Minibinder substitutions against a Lelliottia molecular chaperone

The target is a molecular chaperone from Lelliottia.

Target sequence: MNKMNKSFPVLALFCSFTAHAGIVINGTRFVFPEAAESLTVDMNNTATTDFLVQTKISPLQGNTIFVATPPLMMVGGGHAGKIRIIRTGGILPADRESLFYLTIAAIPAGRPEANSLQIAVKSRMKLFYRPVGLNEGADLAYQKLQWEMNDGALQVSNPTPYFVTLSQLKINDQPVEQRNMVAPFSSLKVPGCHESASCQVQWQSLNDYAALMPVRKTSVARSHPNLLPQQKEKTREDER

Starting binder: MSKILIEIEFIGDPVLTVRIIKNGKEIKYRLRLKEDKPNVFVFKDADGNTFTIEVTSPQLITVKYKKKKK

Predicted starting complex, target first:
């Protein structure tokens, strides 16, 4: 009989308990193309216990636009599960993406034992509706973001029909902790660039698979001397 | 004796909500995920037990529970 032969080190001298979320969803961002009849979301139960999986799509408007089916299902331990997202109606803009949220709640099935630990995970993921004609170009849209100083604050504008997630954002080499998403044809203010004469902006974005795209950077002047009512002081239009 | 239910909800990217429910008593935390650092969060329940939550991705969340030792 060998000593270190078989079941070797049992782990856990330190943890009284280690657990995983039992349901692993295949994907973190989802695209529903206009031409599609449905979208499939795959999952696996990596635990030995069964899970009840509840799925919802939001926002819920008066008219239901997307539904998930089945809205409630049991996924046995070690088994796979599959849901379908179906467009049931409604009118969405043809010239831009629309944003929905897919929420999947995985709830342990069965009665909990005394002193047991049950873990329920609710994942809320982005679901982008993408009109025909916009199937190409989403992953490069972040290159078209426009940065400017507006009313003393740094502002980013998205001139594209796509939602653009700002990732790895730095202003004058200082990380901006919040990850923002700029809606199609929209602008938002970005913290940073206080008191600086100019701002170096560096950013990335995520593609449809949540992978980082290459770095982009630009410089933004805090103020432009020709148009600011400043020490130029002769804020006179008569200058040439 | 006691049922511990940990509910983890992602509320907007990058915000995460953690609910710890024990004996009907709920403690709720709202957490912001960071891009450049591991997302590891440590909590204590009302009895001093420790929960460690590591968020590797929305699909992969590791939870450790450690009972308090006197």
């Amino acid at each position: 009989m060998n000593k270190m032969n078989k079941s070797f080190p049992v782990l856990a001298l330190f943890c009284s308990f280690t657990a995983h979320a039992g349901i692993v969803i295949n994907g973190t961002r989802f695209v529903f193309p206009e031409a599609a009849e449905s979208l499939t979301v795959d999952m696996n139960n990596t635990a030995t216990t069964d899970f009840l999986v509840q799925t919802k799509i939001s926002p819920l408007q008066g008219n239901t636009i997307f539904v998930a089916t089945p809205p409630l299902m049991m996924v046995g331990g070690g088994h796979a599960g599959k849901i379908r997202i179906i467009r049931t109606g409604g009118i969405l803009p043809a010239d831009r993406e629309s944003l929905f949220y897919l929420t999947i709640a995985a709830i342990p099935a069965g009665r909990p034992e005394a002193n047991s630990l049950q873990i329920a995970v609710k994942s809320r993921m982005k679901l982008f509706y993408r009109p025909v004609g916009l199937n190409e170009g989403a992953d490069l849209a972040y290159q078209k973001l426009q940065w400017e100083m507006n009313d003393g604050a740094l502002q980013v504008s998205n001139p594209t029909p796509y939602f653009v997630t700002l990732s790895q954002l730095k202003i004058n080499d200082q990380p901006v902790e919040q990850r923002n998403m700029v809606a199609p044809f929209s602008s938002l203010k970005v913290p940073g660039c206080h008191e600086s004469a100019s701002c170096q902006v560096q950013w990335q974005s995520l593609n449809d698979y949540a992978a980082l795209m290459p770095v982009r950077k630009t410089s933004v002047a805090r103020s432009h001397p020709n148009l600011l009512p400043q020490q130029k002081e002769k804020t006179r239009e008569d200058e040439r | 004796m006691s049922k511990i239910l940990i509910e983890i909800e992602f509320i907007g990217d990058p915000v995460l909500t953690v609910r710890i429910i024990k004996n009907g008593k709920e403690i709720k935390y709202r957490l912001r995920l960071k891009e450049d650092k591991p997302n590891v969060f440590v909590f204590k329940d009302a009895d001093g037990n420790t929960f460690t939550i590591e968020v590797t991705s929305p699909q992969l969340i590791t939870v450790k529970y450690k009972k308090k030792k006197k």

All structures and binding effects here are computed, not measured in a laboratory.

The first design is I4R+I8A. Both isoleucines lie in the binder's first strand and form backbone hydrogen bonds with the target, I4 with Q118 and I8 with A120 and K122; I4 also rests against target L117. Here's what the pair does: it lowers predicted affinity, and the starting binder remains the baseline. The variant cannot be placed reliably. Adding a charge beside a leucine and shrinking a hydrophobic side chain could each unsettle the strand pairing.

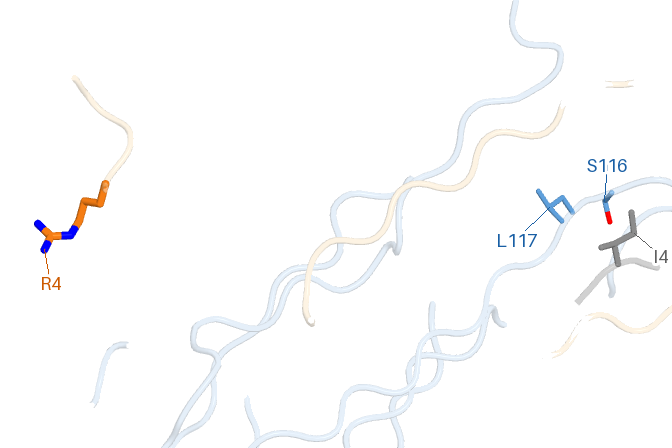
I4R near target S116 and L117, with the variant overlaid on the earlier pose (old side chain gray, new one orange, target residues blue). In every panel, a dashed line is a polar contact in that particular model; the description keeps to bonds found in a majority of the models.

In K3H+I61V, first-strand K3 lies against target P112, while sixth-strand I61 grazes target A19, H20, A21 and V121. Following these substitutions, the complex is predicted to be more stable, and this becomes the baseline. H3 keeps the P112 contact and hydrogen-bonds to Q118. V61 pairs with the A21 backbone, and binder S2 with that of S116. Better pairing along both strands may outweigh a lost salt bridge between binder E35 and target R179.

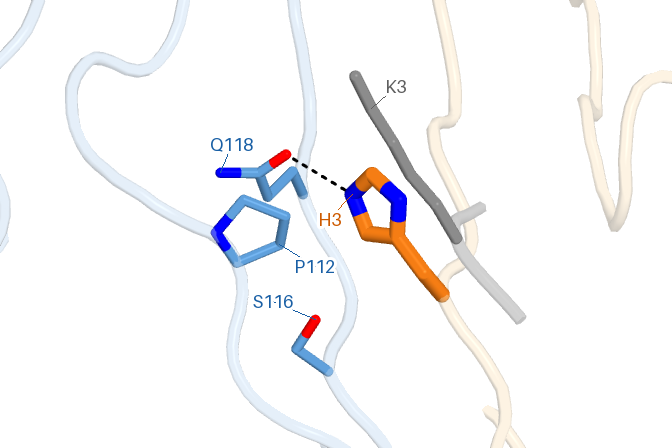
K3H with target P112, S116 and Q118.

F10Q+K37D replaces a first-strand phenylalanine that sits against target V121 and pairs with the K122 backbone, plus a loop lysine with no lasting target contact. The change seems to hurt predicted binding and is dropped. Q10 only brushes target T28, R124 and K126, and binder R32 and E35 lose hydrogen bonds to target E177 and Q168. The ring may be needed to anchor the strand, though K37D could contribute.

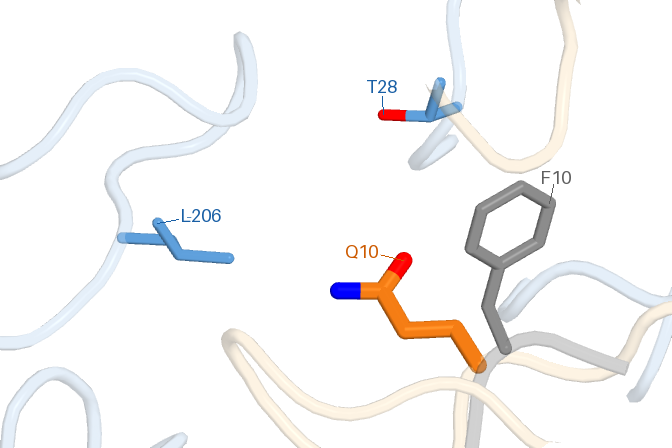
F10Q with target T28 and L206, the old binder overlaid on the new pose.

K34Y+K67L alters two loop lysines. K34 has no consistent target contact, while K67 touches target C15 and bonds to its backbone. Taken alone, this variant is expected to bind far less tightly than the baseline, which stays. No trustworthy pose emerges, so contacts cannot show which substitution is responsible.

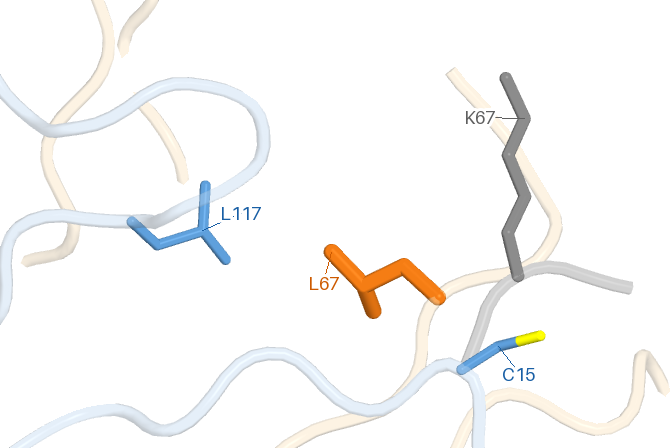
K67L with target C15 and L117.

In S2I+T62S, first-strand S2 pairs with the backbone of target N115 and S116, and sixth-strand T62 leans on target H20. Here is the call: predicted binding is about flat, and the baseline is unchanged. I2 and S62 keep those contacts, and the salt bridge from binder E35 to target R179 returns. Position 2 probably tolerates the swap here because it binds through its backbone.

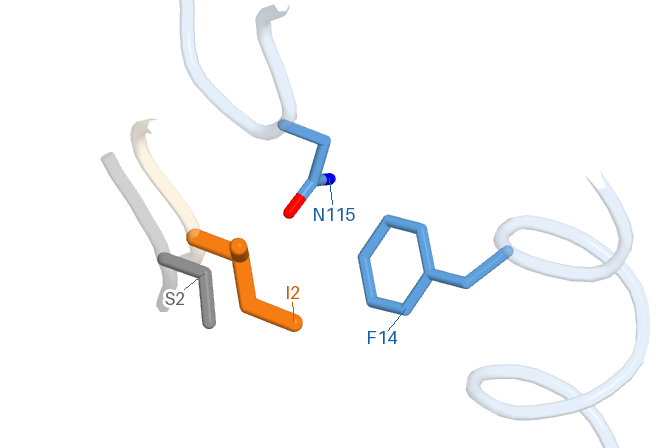
S2I with target F14 and N115.

E7L+I11L changes two first-strand residues that scarcely reach the target, E7 at A120 and I11 at R124. Regarding the target, this variant is a better predicted binder, and it becomes the baseline. Both leucines remain just as marginal, and binder R32 loses its hydrogen bond to the target E177 backbone. The contacts do not explain the gain.

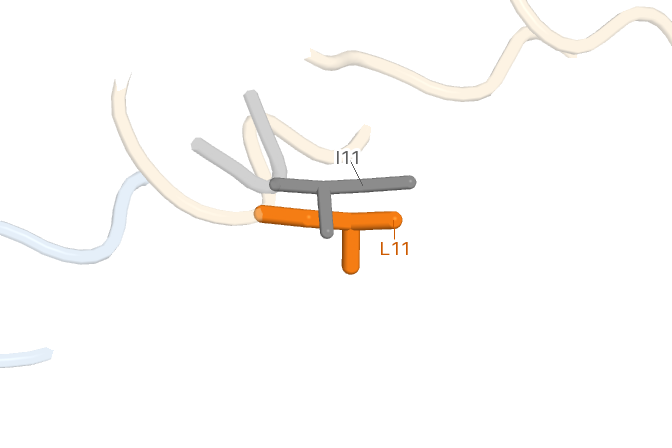
I11L, with no target residue near enough to draw.

In L5S+V63F, first-strand L5 rests on target Q118. Sixth-strand V63 pairs with the target A19 backbone and nestles against L117 and I119. Here's what the pair does: it sharply lowers predicted affinity, so it is discarded. S5 hardly reaches Q118. F63 keeps the backbone bond and I119 contact but trades L117 for A19, and neighboring binder T62 loses its hydrogen bond to target H20. Serine may be too small for its site, phenylalanine too bulky, or both.

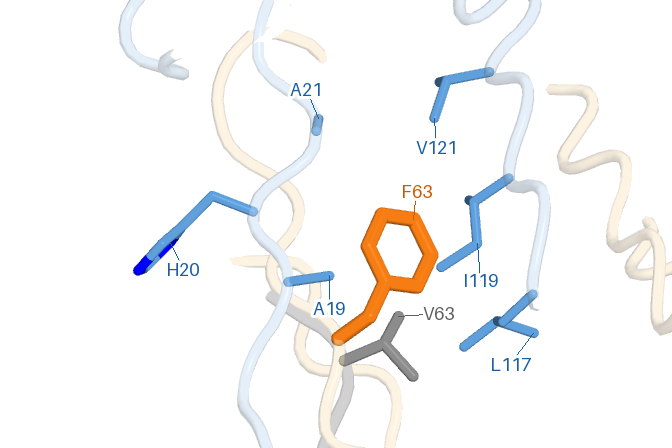
V63F with target A19, H20, A21, L117, I119 and V121.

M1S+Q59N changes the N-terminal methionine, which touches target F17 and N115 and hydrogen-bonds to N115 through its backbone, and a loop glutamine lying against target I25. Following these substitutions, the modelled complex is more stable, and both are carried forward. S1 only skims target A114 and N115, while N59 keeps the I25 contact and hydrogen-bonds to its backbone. The shorter amide may fit better, and the methionine's contacts appear dispensable.

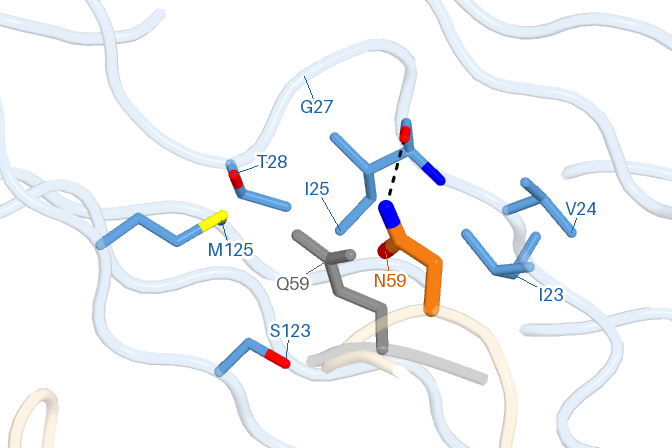
Q59N with target I23, V24, I25, G27, T28, S123 and M125.

S2I+V40I replaces S2, whose backbone bonds to target N115 and S116, and fourth-strand V40, which has no regular target contact. The change seems to hurt predicted binding badly, and the baseline stands. I2 keeps the strand pairing but loses an additional hydrogen bond to N115. Binder E9 lets go of target K122, and binder E35 loses its bond to S167. Since S2I was tolerated alongside T62S, V40I may be disturbing the binder's fold, although the baseline has also changed since then.

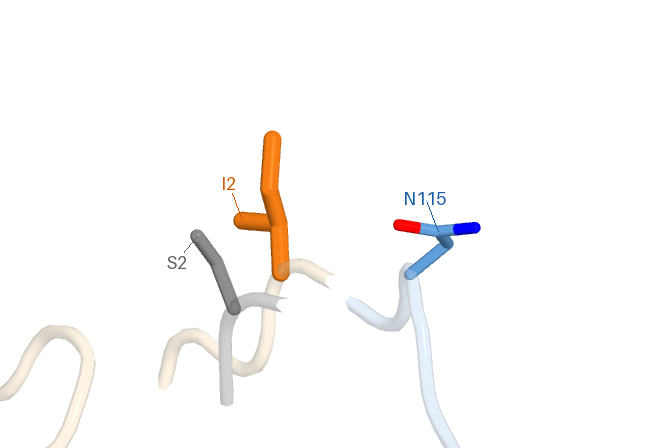
S2I beside target N115.

E9Q+F10D alters first-strand neighbors. E9 forms a salt bridge with target K122, while F10 lies against V121 and S123 and pairs with the backbone of K122 and R124. Taken alone, this variant is expected to bind less tightly than the baseline and is set aside. The pose shifts, with Q9 against R124 and D10 forming salt bridges to R124 and K126. These new charge pairs apparently cannot replace the ring's packing and the K122 contacts.

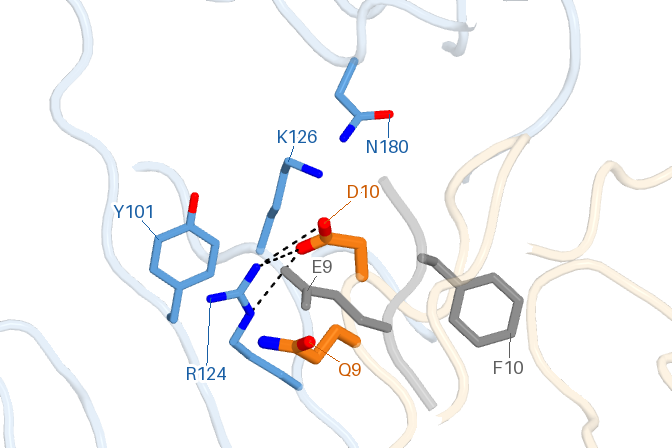
F10D and E9Q with target Y101, R124, K126 and N180, the old binder overlaid on the new pose.

F10R+E35R replaces the same phenylalanine and loop residue E35, which hydrogen-bonds to target S167 and the Q168 backbone and touches R179. Here is the call: predicted binding is down, and the baseline holds. R10 keeps the K122 backbone bond but sits near the like charge of target R124. R35 contacts target L206 instead, and binder E9 loses its K122 salt bridge. Positive charges probably suit neither site, since the target has an arginine at each.

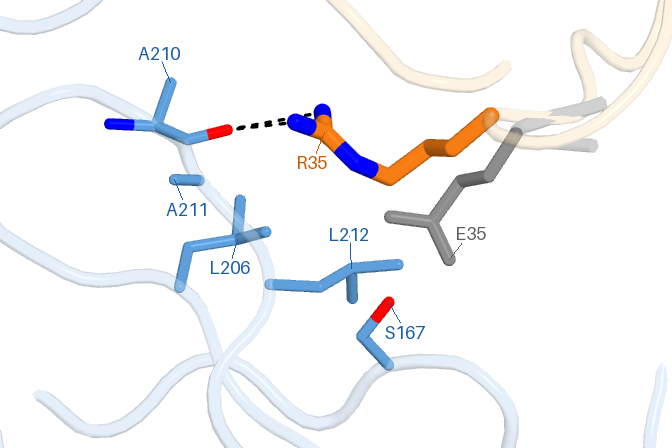
E35R with target S167, L206, A210, A211 and L212, the old binder overlaid on the new pose.

In P14G+L60E, loop residue P14 presses on target R179, and sixth-strand L60 has no sustained target contact. Regarding the target, this variant is a better predicted binder and is adopted as the baseline. G14 hardly meets R179, E60 lies against target V24, and binder E35 gains a backbone hydrogen bond to target Q168. Meanwhile, binder E9 loses its K122 salt bridge and N59 its packing with I25. A more flexible loop or the added V24 contact could explain the gain.

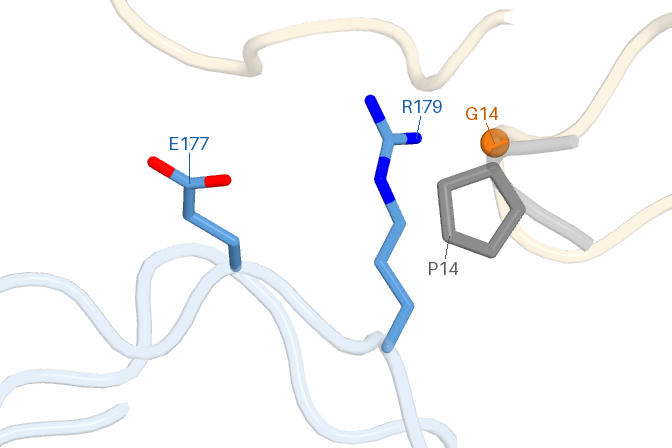
P14G with target E177 and R179.

S2A+F10K replaces S2, backbone-bonded to target N115 and S116, and F10, still resting on target V121. Here's what the pair does: it lowers predicted affinity and is not kept. A2 preserves the serine's bonds. K10 retains backbone pairing with K122 and R124 but touches S123 instead of V121. Every polar or charged replacement of F10 loses the V121 contact, suggesting that this hydrophobic packing matters, though none is tested by itself.

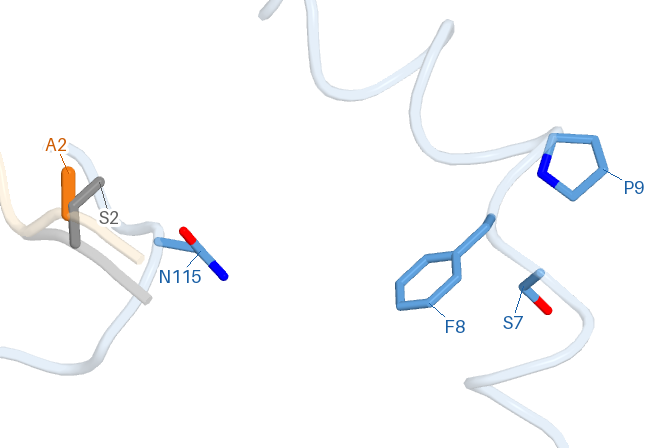
S2A with target S7, F8, P9 and N115.

S1I+N59Q changes two loop residues with only glancing contacts, S1 at target A114 and N115, and N59 at target G27, T28, V121, S123 and M125. Following these substitutions, the complex is predicted to be about equally stable, so the baseline remains. I1 settles against A114 and N115. Q59 touches I25 and hydrogen-bonds to the I25 and G27 backbone, while binder E35 loses its own backbone's bond to target Q168. Extra contacts at these edges seem to add little, which also leaves the earlier M1S+Q59N gain without a firm explanation.

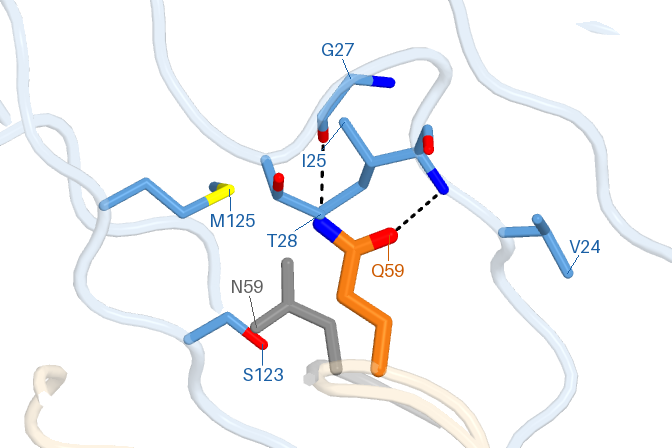
N59Q with target V24, I25, G27, T28, S123 and M125.

N23Y+D36Q replaces loop residues N23, which has no persistent target contact, and D36, which grazes target Q168 and P175. The change seems to hurt predicted binding greatly and is rejected. The variant has no dependable pose, leaving the cause unclear. Asparagine and aspartate often stabilize turns, so the binder's loop shapes may suffer.

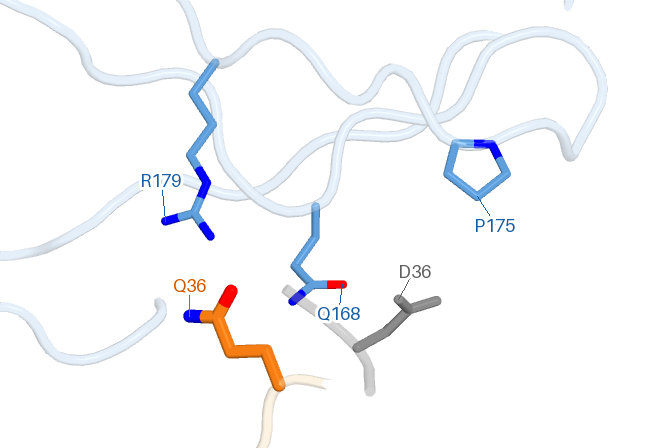
D36Q with target Q168, P175 and R179, the variant overlaid on the earlier pose.

The best design overall carries M1S+K3H+E7L+I11L+P14G+Q59N+L60E+I61V. It is predicted to bind far better than the starting binder, with a confidently modelled interface.

Final binder: SSHILILIEFLGDGVLTVRIIKNGKEIKYRLRLKEDKPNVFVFKDADGNTFTIEVTSPNEVTVKYKKKKK

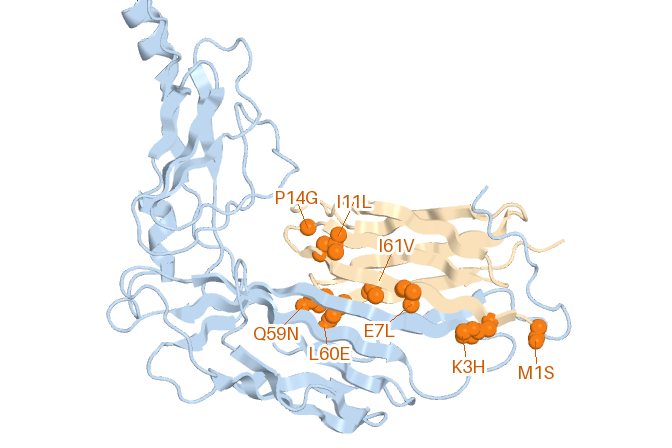
The final complex, with the target pale blue, the binder pale orange and side chains that differ from the start as orange spheres.

For this target, the predictions favor backbone pairing along two strands: binder positions 2 to 11 beside target N115 to R124, and 61 to 67 beside target A21 to C15. Hydrophobic side chains support this pairing, with I4 at L117, L5 at Q118, F10 at V121, a compact V63 at I119 and Y65 at F17. Favored polar contacts include binder H3 with target Q118, T62 with H20, D13 with K126, and an acidic E35 among S167, Q168 and R179. Positions 1 and 59 appear more forgiving.

The predictions argue against polar or charged residues at binder position 10, positive charge at 4 or 35, shrinking 5 or 8, and enlarging 63. They also urge caution at positions with little target contact, such as 23, 34, 36 and 40. Because all substitutions come in pairs, these preferences for individual positions remain inferences.